Reshaping an antibody against tautomerase PptA

The target is tautomerase PptA from Gammaproteobacteria: MPHVKIQHFPQVLSQSAKNTLAEEITRVITQALQCDAGVVSIAIEQVSADDWQTQVYRPEIENKKDSLIKVPNY

The starting binder is an antibody Fv, with its heavy and light chains each numbered sequentially: VH: EVKLLESGGGLVQPGGSQKLSCAASGFTFSNAFMSWVRQAPGKGLEWIGEIYLSGVKVNYTPSLKDKFIISRDNAKNTLYLQMSKVRSEDTALYYCARLLVQNSFYWGQGTTLTVSS VL: DIVMTQAAFSNPVTLGTSASISCRSSKSLDDSLLLTNLYWYLQKPGQSPQLLIYQVSKRYSGVPDRFSSSGSGTDFTLRISRVEAEDVGVYYCAQRNLYSSTFGGGTKLEIK

Predicted complex (target, then binder):
């Protein structure tokens, strides 16, 4: 039951671009975690630059550094 | 119960075209990566390619990409293999395969294509 | 692409004794983190291939524990203890990466 949450600055993505992103992530997740594609969920949400520090950086990056498998350069 | 039933094989002349089908049931077809694998008589298994969930992307064995087209129709739960300019070395048993949670294959029964003049 | 190499025949074995089947890859399969790299399939006469081993050494559900597999890098071995008549067939090693799957040429198990 893997769940992936993608948070990013506001940007318009076509439904086709979202579908392509979802399929590529699903392929990597199913291969890495050896799970059925049907149990993978992927959410995408926009977070303003003004909210990034409080909604993303502190709770998901700074406070969870030990669980990051890739760190940002900031 | 998972079932994969290949069809569309038979006798084809060299230089001809053929389209194989694989009817799938017993699982959510649109949530499965699907492959075609072939086996020439007395020979080993050869992976042809794998199609992504929506059918937009296919990865092929490089030497085969110009002669095979893999497609799917998720509304009909069907996987397809289109072959063009077939030659005698394309004579084989063609398997439909579903990617399992172990990243291994579940295999159909296969359909035989014979290329002979 | 990664080439998987197997001998076409095993060393002949007597029923009830052990057999081993070797597989070599053209590139190291030491992706030890999140990706599964090596499988063994058995194709019995007249049948579709069936999964025996995944992730180098894990037996698929229902596979007897007399089947075992080990290896790393480029060299892998399937071992069958107490070979039975039903074990006759062709054993394929296979690898899978993000882009493709490739199979060895298959090794036919021979019984004396």
């Amino acid at each position: 039951m893997p769940h992936v949450k993608i948070q990013h600055f506001p940007q318009v993505l076509s439904q086709s671009a979202k579908n392509t992103l979802a399929e590529e992530i699903t392929r990597v997740i199913t291969q890495a975690l050896q799970c059925d594609a049907g149990v993978v969920s992927i959410a995408i949400e926009q977070v303003s630059a003004d909210d990034w520090q409080t909604q993303v950086y502190r709770p998901e990056i700074e406070n969870k550094k030990d669980s990051l498998i890739k760190v940002p350069n900031y | 119960e998972v079932k994969l039933l290949e069809s569309g094989g038979g006798l084809v002349q060299p230089g001809g075209s053929q389209k194989l089908s694989c009817a799938a049931s017993g699982f959510t077809f649109s949530n499965a990566f699907m492959s075609w694998v072939r086996q020439a008589p007395g020979k080993g298994l050869e992976w042809i390619g794998e199609i992504y969930l929506s059918g937009v992307k296919v990865n092929y064995t490089p030497s085969l990409k110009d002669k095979f087209i893999i497609s799917r129709d998720n509304a009909k739960n069907t996987l397809y293999l289109q072959m063009s300019k077939v030659r005698s070395e394309d004579t084989a048993l063609y398997y439909c395969a579903r990617l399992l949670v172990q990243n291994s294959f579940y295999w159909g029964q296969g359909t035989t294509l014979t290329v002979s003049s | 692409d990664i080439v998987m190499t197997q001998a076409a025949f095993s060393n002949p074995v007597t029923l009830g004794t052990s057999a081993s089947i070797s597989c070599r890859s053209s590139k190291s399969l030491d992706d030890s983190l999140l990706l599964t790299n090596l499988y063994w399939y058995l194709q019995k006469p007249g049948q579709s291939p069936q999964l025996l081993i995944y992730q180098v050494s894990k037996r698929y559900s229902g596979v007897p524990d007399r089947f075992s597999s080990s290896g790393s890098g480029t060299d892998f071995t399937l071992r069958i203890s107490r070979v039975e008549a039903e074990d006759v067939g062709v054993y394929y090693c296979a690898q899978r990466n993000l882009y493709s799957s490739t199979f060895g040429g298959g090794t036919k198990l021979e019984i004396k």

Every structure and every verdict on binding here comes from computation, with nothing measured.

The first mutant combines heavy N59→D in CDR-H2 with light Y99→R in CDR-L3. The starting design is our baseline, and since it has no reliable placement on the target, neither old residue has a known partner. This form of the binder is predicted to grip the target about as tightly as before. Adding a negative charge to one loop and a positive charge to another leaves the placement unsettled, and the baseline stays.

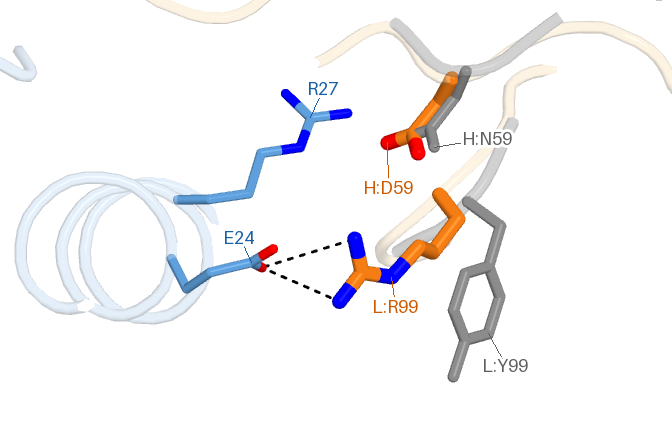
Heavy N59→D and light Y99→R with the target's E24 and R27, showing old side chains in gray, new ones in orange and target residues in blue. The close-ups each come from a single predicted structure, whose polar contacts are dashed; some don't hold up in repeat predictions, and the text doesn't count them.

Next come heavy F33→R in CDR-H1 and light N97→W in CDR-L3, again with no trustworthy contacts to start from. Carrying these swaps, the binder is expected to attach less firmly. One trades an aromatic ring for a flexible, charged side chain, and the other puts a bulky ring system in place of a small amide. With no dependable pose, either could be responsible, and both are dropped.

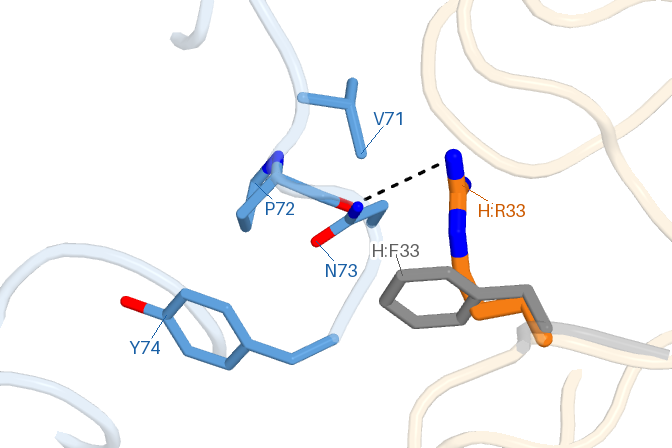
Heavy F33→R with the target's V71, P72, N73 and Y74, the old binder overlaid on the new pose.

Heavy Y52→V and heavy L53→K change neighbors in CDR-H2 whose partners on the target are unknown. With both applied, predicted binding is reduced. The loop gives up a broad aromatic face and gains a positive charge, but no contacts emerge to say which matters. The baseline is unchanged.

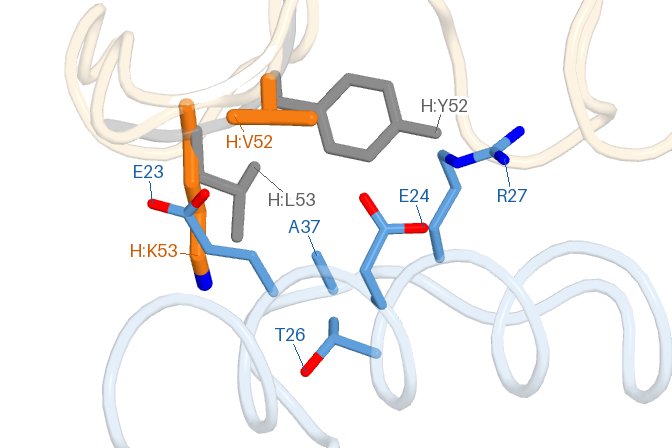
Heavy Y52→V and L53→K with the target's E23, E24, T26, R27 and A37.

Heavy V101→I in CDR-H3 is paired with light T36→I in CDR-L1, and neither old residue has an established contact. In this binder, the pair leaves modelled binding about where it was. Both swaps keep a branched side chain while making it a little larger and greasier. The binder still finds no clear position, and neither swap is kept.

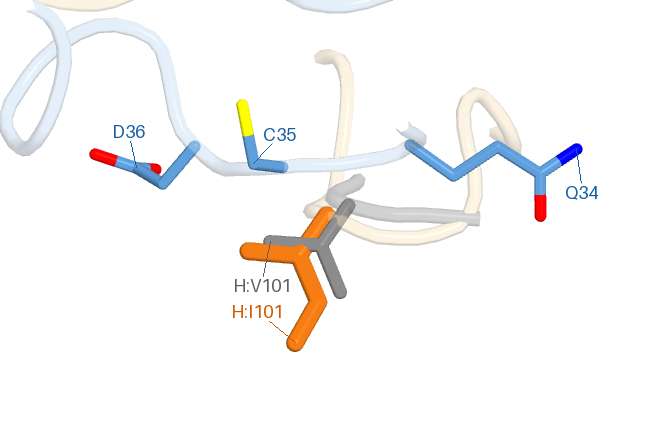
Heavy V101→I with the target's Q34, C35 and D36.

Back in CDR-H2, still without contacts to go on, the swaps are heavy Y52→L and heavy L53→S. This form is predicted to hold the target less tightly, so it is set aside. Its pose is uncertain too. Both mutants of this pair remove the ring at heavy 52 and the leucine at heavy 53, so one or both may be useful.

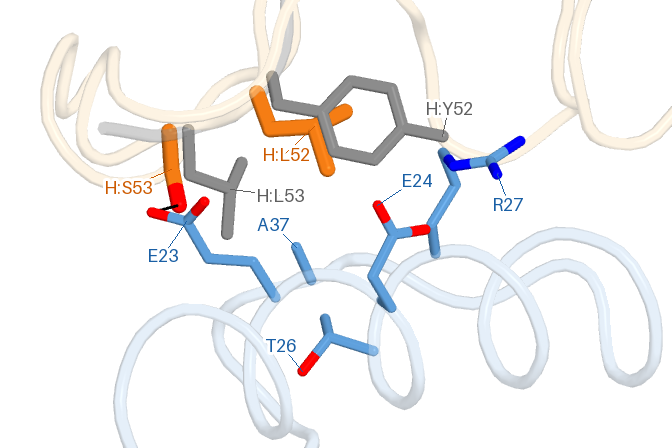
Heavy Y52→L and L53→S with the target's E23, E24, T26, R27 and A37.

Light Y54→L, in the framework, comes with light Y99→F in CDR-L3. What either tyrosine touches is unknown. Carrying these swaps, the binder should attach less firmly, according to the prediction. Both positions lose a hydroxyl and one also loses its ring, but there is no credible interface to explain the decline. Both tyrosines stay.

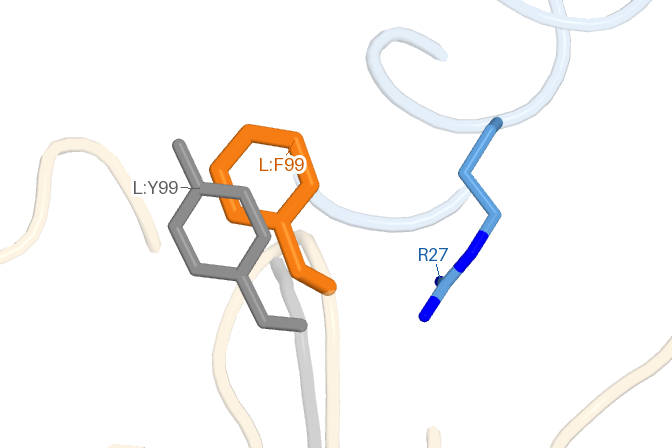
Light Y99→F with the target's R27.

Heavy Y52→K is now tried with heavy N103→Q in CDR-H3, neither position having a defined partner. With the two applied, binding is presumably reduced, going by the computation, and they are discarded. The pose remains unresolved. Valine, leucine and lysine at heavy 52 have all appeared in poorer mutants, which hints at a preference for a ring, though each came with a second swap.

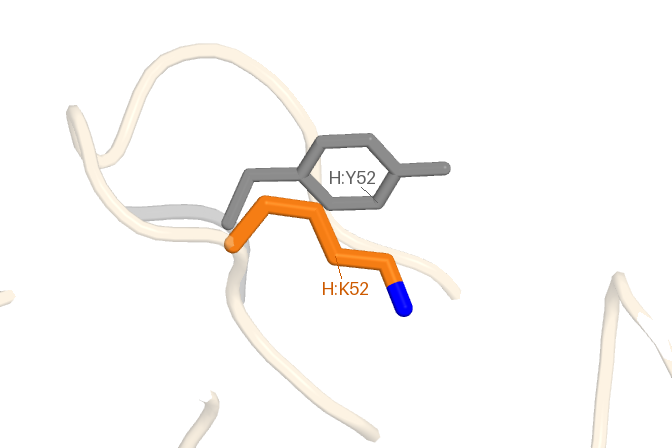
Heavy Y52→K, the old binder overlaid on the new pose, with no target residue near enough to draw.

Light L35→M and light N37→F both lie in CDR-L1, where the old residues have no assignable contacts. In this binder, the pair boosts predicted binding by a large margin and becomes the baseline.

There is now a convincing pose, on a helix of the target and the loop that follows it. Light M35 rests against the target's Q31 and A32 and makes a backbone hydrogen bond to Q31, while light F37 lies against the target's Q34. Methionine's flexible chain may settle on the helix more easily than a forked leucine, and a phenyl ring offers a glutamine a broad surface to lean on. The swaps came together, so they share the credit.

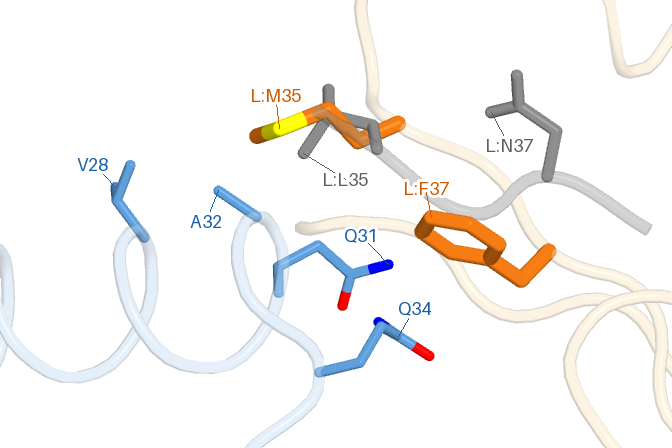
Light L35→M and N37→F with the target's V28, Q31, A32 and Q34.

The next mutant has heavy L100→N in CDR-H3 and light L98→Y in CDR-L3. Heavy L100 only grazes the target's D36. Light L98 sits against the target's V28 and Q31, and its backbone hydrogen-bonds to R27. This form is predicted to grip less tightly, and the baseline stands.

Heavy N100 still just brushes the target's D36, which heavy V101 now leans on. Light Y98 contacts the target's R27 and Q31, but the V28 contact and the backbone bond are gone. A tyrosine may fit poorly where leucine meets that hydrophobic valine, although the heavy swap could also contribute.

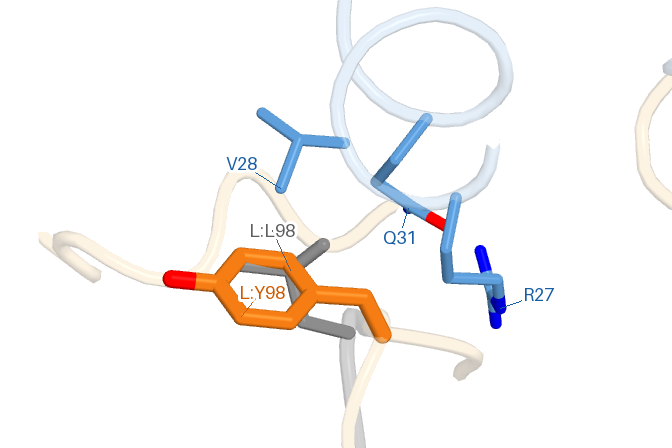
Light L98→Y with the target's R27, V28 and Q31.

Light F37→E in CDR-L1 is combined with light R96→Q in CDR-L3. Light F37 covers the target's Q34. Light R96 hydrogen-bonds to the target's Q31 through both backbone and side chain, while sitting close to the like-charged R27. Carrying these swaps, the binder is expected to attach far less firmly, and no reliable pose survives.

Any relief from charge repulsion seems outweighed. Glutamate cannot supply the ring's flat surface, and the shorter glutamine may not reproduce the arginine's bonding. Neither swap goes forward.

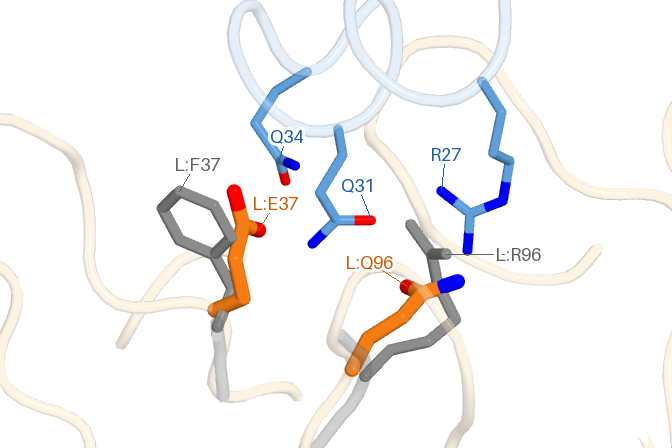
Light F37→E and R96→Q with the target's R27, Q31 and Q34, the mutant overlaid on the earlier design's pose.

Heavy F33→L comes with light L98→Q. Heavy F33 nestles against the target's T26, R27 and A37, and light L98 meets V28 and Q31. With these applied, predicted binding is sharply reduced, so the baseline is retained.

The binder again loses its clear placement. Leucine probably covers less of the helix than a ring does, and a polar glutamine is a poor match for valine. Both replacements of light L98 have now come with losses, though neither was tried alone.

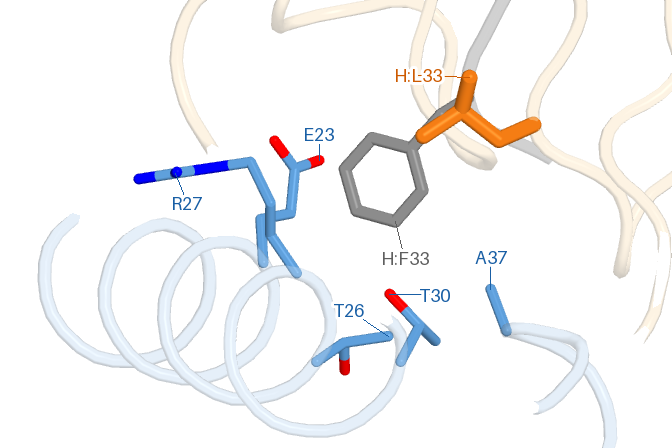
Heavy F33→L with the target's E23, T26, R27, T30 and A37.

Heavy L53→R and heavy S54→Y alter the part of CDR-H2 that holds the target's E23. Both old residues make backbone hydrogen bonds to it, the leucine also presses against it, and the serine adds a side-chain bond. In this binder, the pair greatly reduces modelled binding and is rejected.

An arginine beside a glutamate looks attractive on paper, yet the pose dissolves. The hold on the target's E23 probably depends on a close backbone approach, which a tyrosine in place of the small serine could obstruct. Losing the leucine may matter too, as lysine and serine there also appeared in weaker predictions.

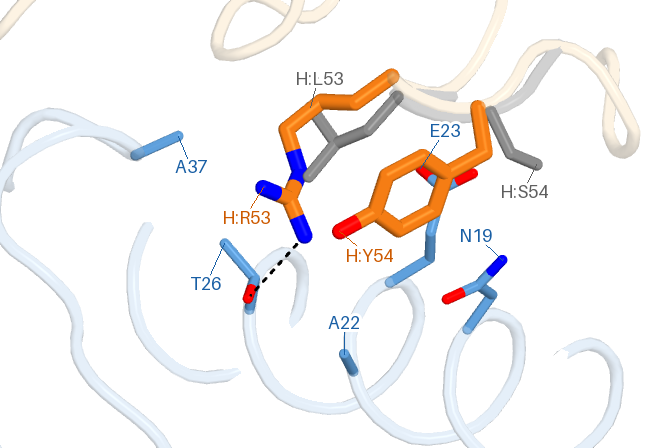
Heavy L53→R and S54→Y with the target's N19, A22, E23, T26 and A37.

Heavy Y52→F in CDR-H2 is paired with heavy L99→I in CDR-H3. The tyrosine lies against the target's E23 and R27, and the leucine makes only glancing contact with D36. This form is predicted to grip more tightly, and it becomes the baseline.

Both new residues keep the same partners, so the contacts do not explain the gain. Unlike the earlier replacements at heavy 52, phenylalanine preserves the ring, which can rest on the hydrocarbon parts of the target's glutamate and arginine. The hydroxyl appears dispensable, but we cannot say which swap helps.

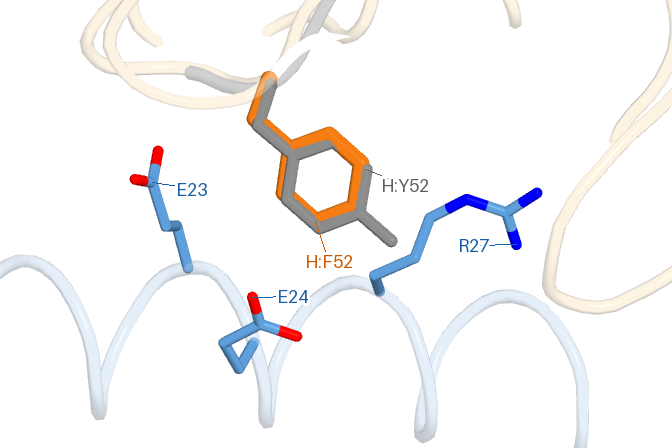
Heavy Y52→F with the target's E23, E24 and R27.

Heavy F33→Y is combined with heavy E50→Q in CDR-H2. The phenylalanine contacts the target's T26, R27 and A37, while the glutamate forms a salt bridge with R27. Carrying these swaps, the binder is predicted to attach far less firmly, and the baseline stays.

No dependable pose remains. Glutamine keeps the glutamate's shape but lacks its charge, so the lost salt bridge is a plausible cause. This mutant alone cannot rule out a clash from the new hydroxyl.

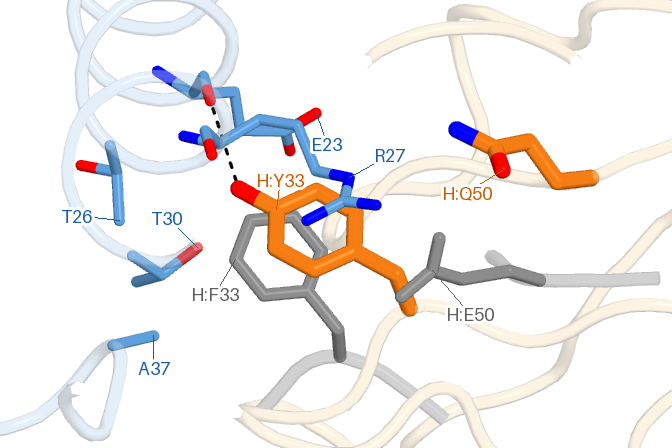
Heavy F33→Y and E50→Q with the target's E23, T26, R27, T30 and A37.

Heavy F33→Y is tried again, now with heavy R98→L at the base of CDR-H3. Heavy F33 has the same contacts as before, and heavy R98 forms a salt bridge with the target's D36. With these applied, predicted binding is enhanced, and both are kept.

Heavy Y33 retains the ring's contacts and adds hydrogen bonds to the backbone of the target's E23 and R27. Heavy L98 has no consistent partner, so the bridge to D36 is expendable in this setting. The added bonds are a likely source of the gain, though the leucine may help indirectly. Since tyrosine is accommodated here, heavy E50→Q looks the likelier cause of the previous collapse.

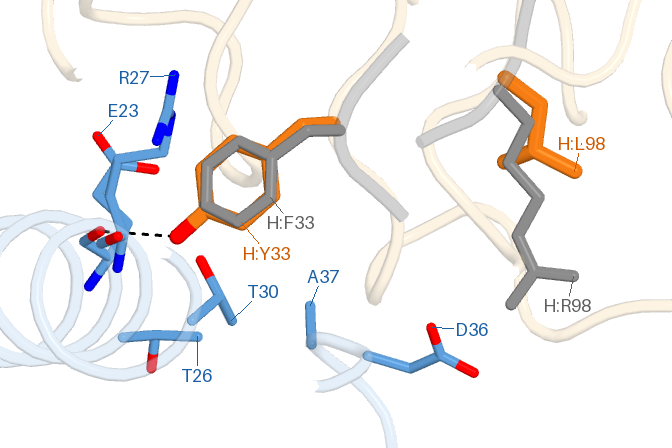
Heavy F33→Y and R98→L with the target's E23, T26, R27, T30, D36 and A37.

That mutant is the best design overall, with far stronger predicted binding than the start and a confidently modelled interface. It carries light L35→M and N37→F, plus heavy F33→Y, Y52→F, R98→L and L99→I.

Its sequence is: VH: EVKLLESGGGLVQPGGSQKLSCAASGFTFSNAYMSWVRQAPGKGLEWIGEIFLSGVKVNYTPSLKDKFIISRDNAKNTLYLQMSKVRSEDTALYYCALILVQNSFYWGQGTTLTVSS VL: DIVMTQAAFSNPVTLGTSASISCRSSKSLDDSLLMTFLYWYLQKPGQSPQLLIYQVSKRYSGVPDRFSSSGSGTDFTLRISRVEAEDVGVYYCAQRNLYSSTFGGGTKLEIK

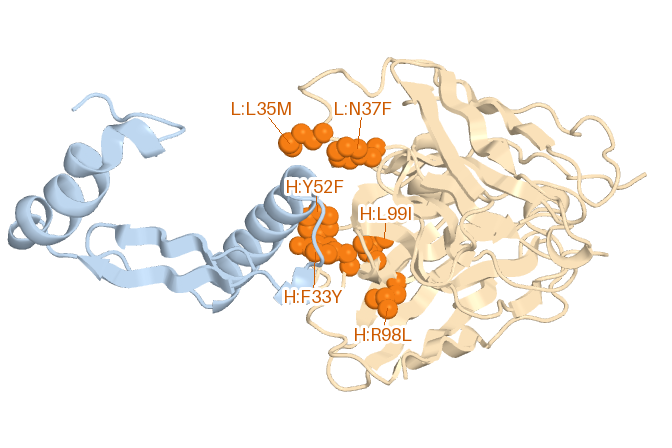
The whole final complex, with the target in pale blue, the binder in pale orange and the side chains that differ from the start as orange spheres.

The predictions favor a binder that follows the target's helix from E23 to A32 and reaches the loop at Q34. Around the target's R27, they favor aromatic rings at heavy 33 and 52, with tyrosine at 33 to bond to the helix backbone, and a negative charge at heavy 50. Leucine at heavy 53 and a small serine at heavy 54 hold the target's E23, while heavy K57 pairs with E24.

Further along, they favor a flexible hydrophobic side chain at light 35 against the target's Q31 and A32, a ring at light 37 against Q34, and leucine at light 98 against V28. Light R96 and heavy N103 supply hydrogen bonds to the target's Q31, and light Y39 supplies one to Q34.

Because every swap came in a pair, the warnings are inferences. The predictions argue against removing the rings, neutralizing heavy E50, crowding heavy 53 and 54, or making light 98 larger or more polar. Charges deserve to be judged one at a time: the best design keeps its salt bridge to the target's R27, tolerates a like charge beside that same residue, and does without the bridge to D36.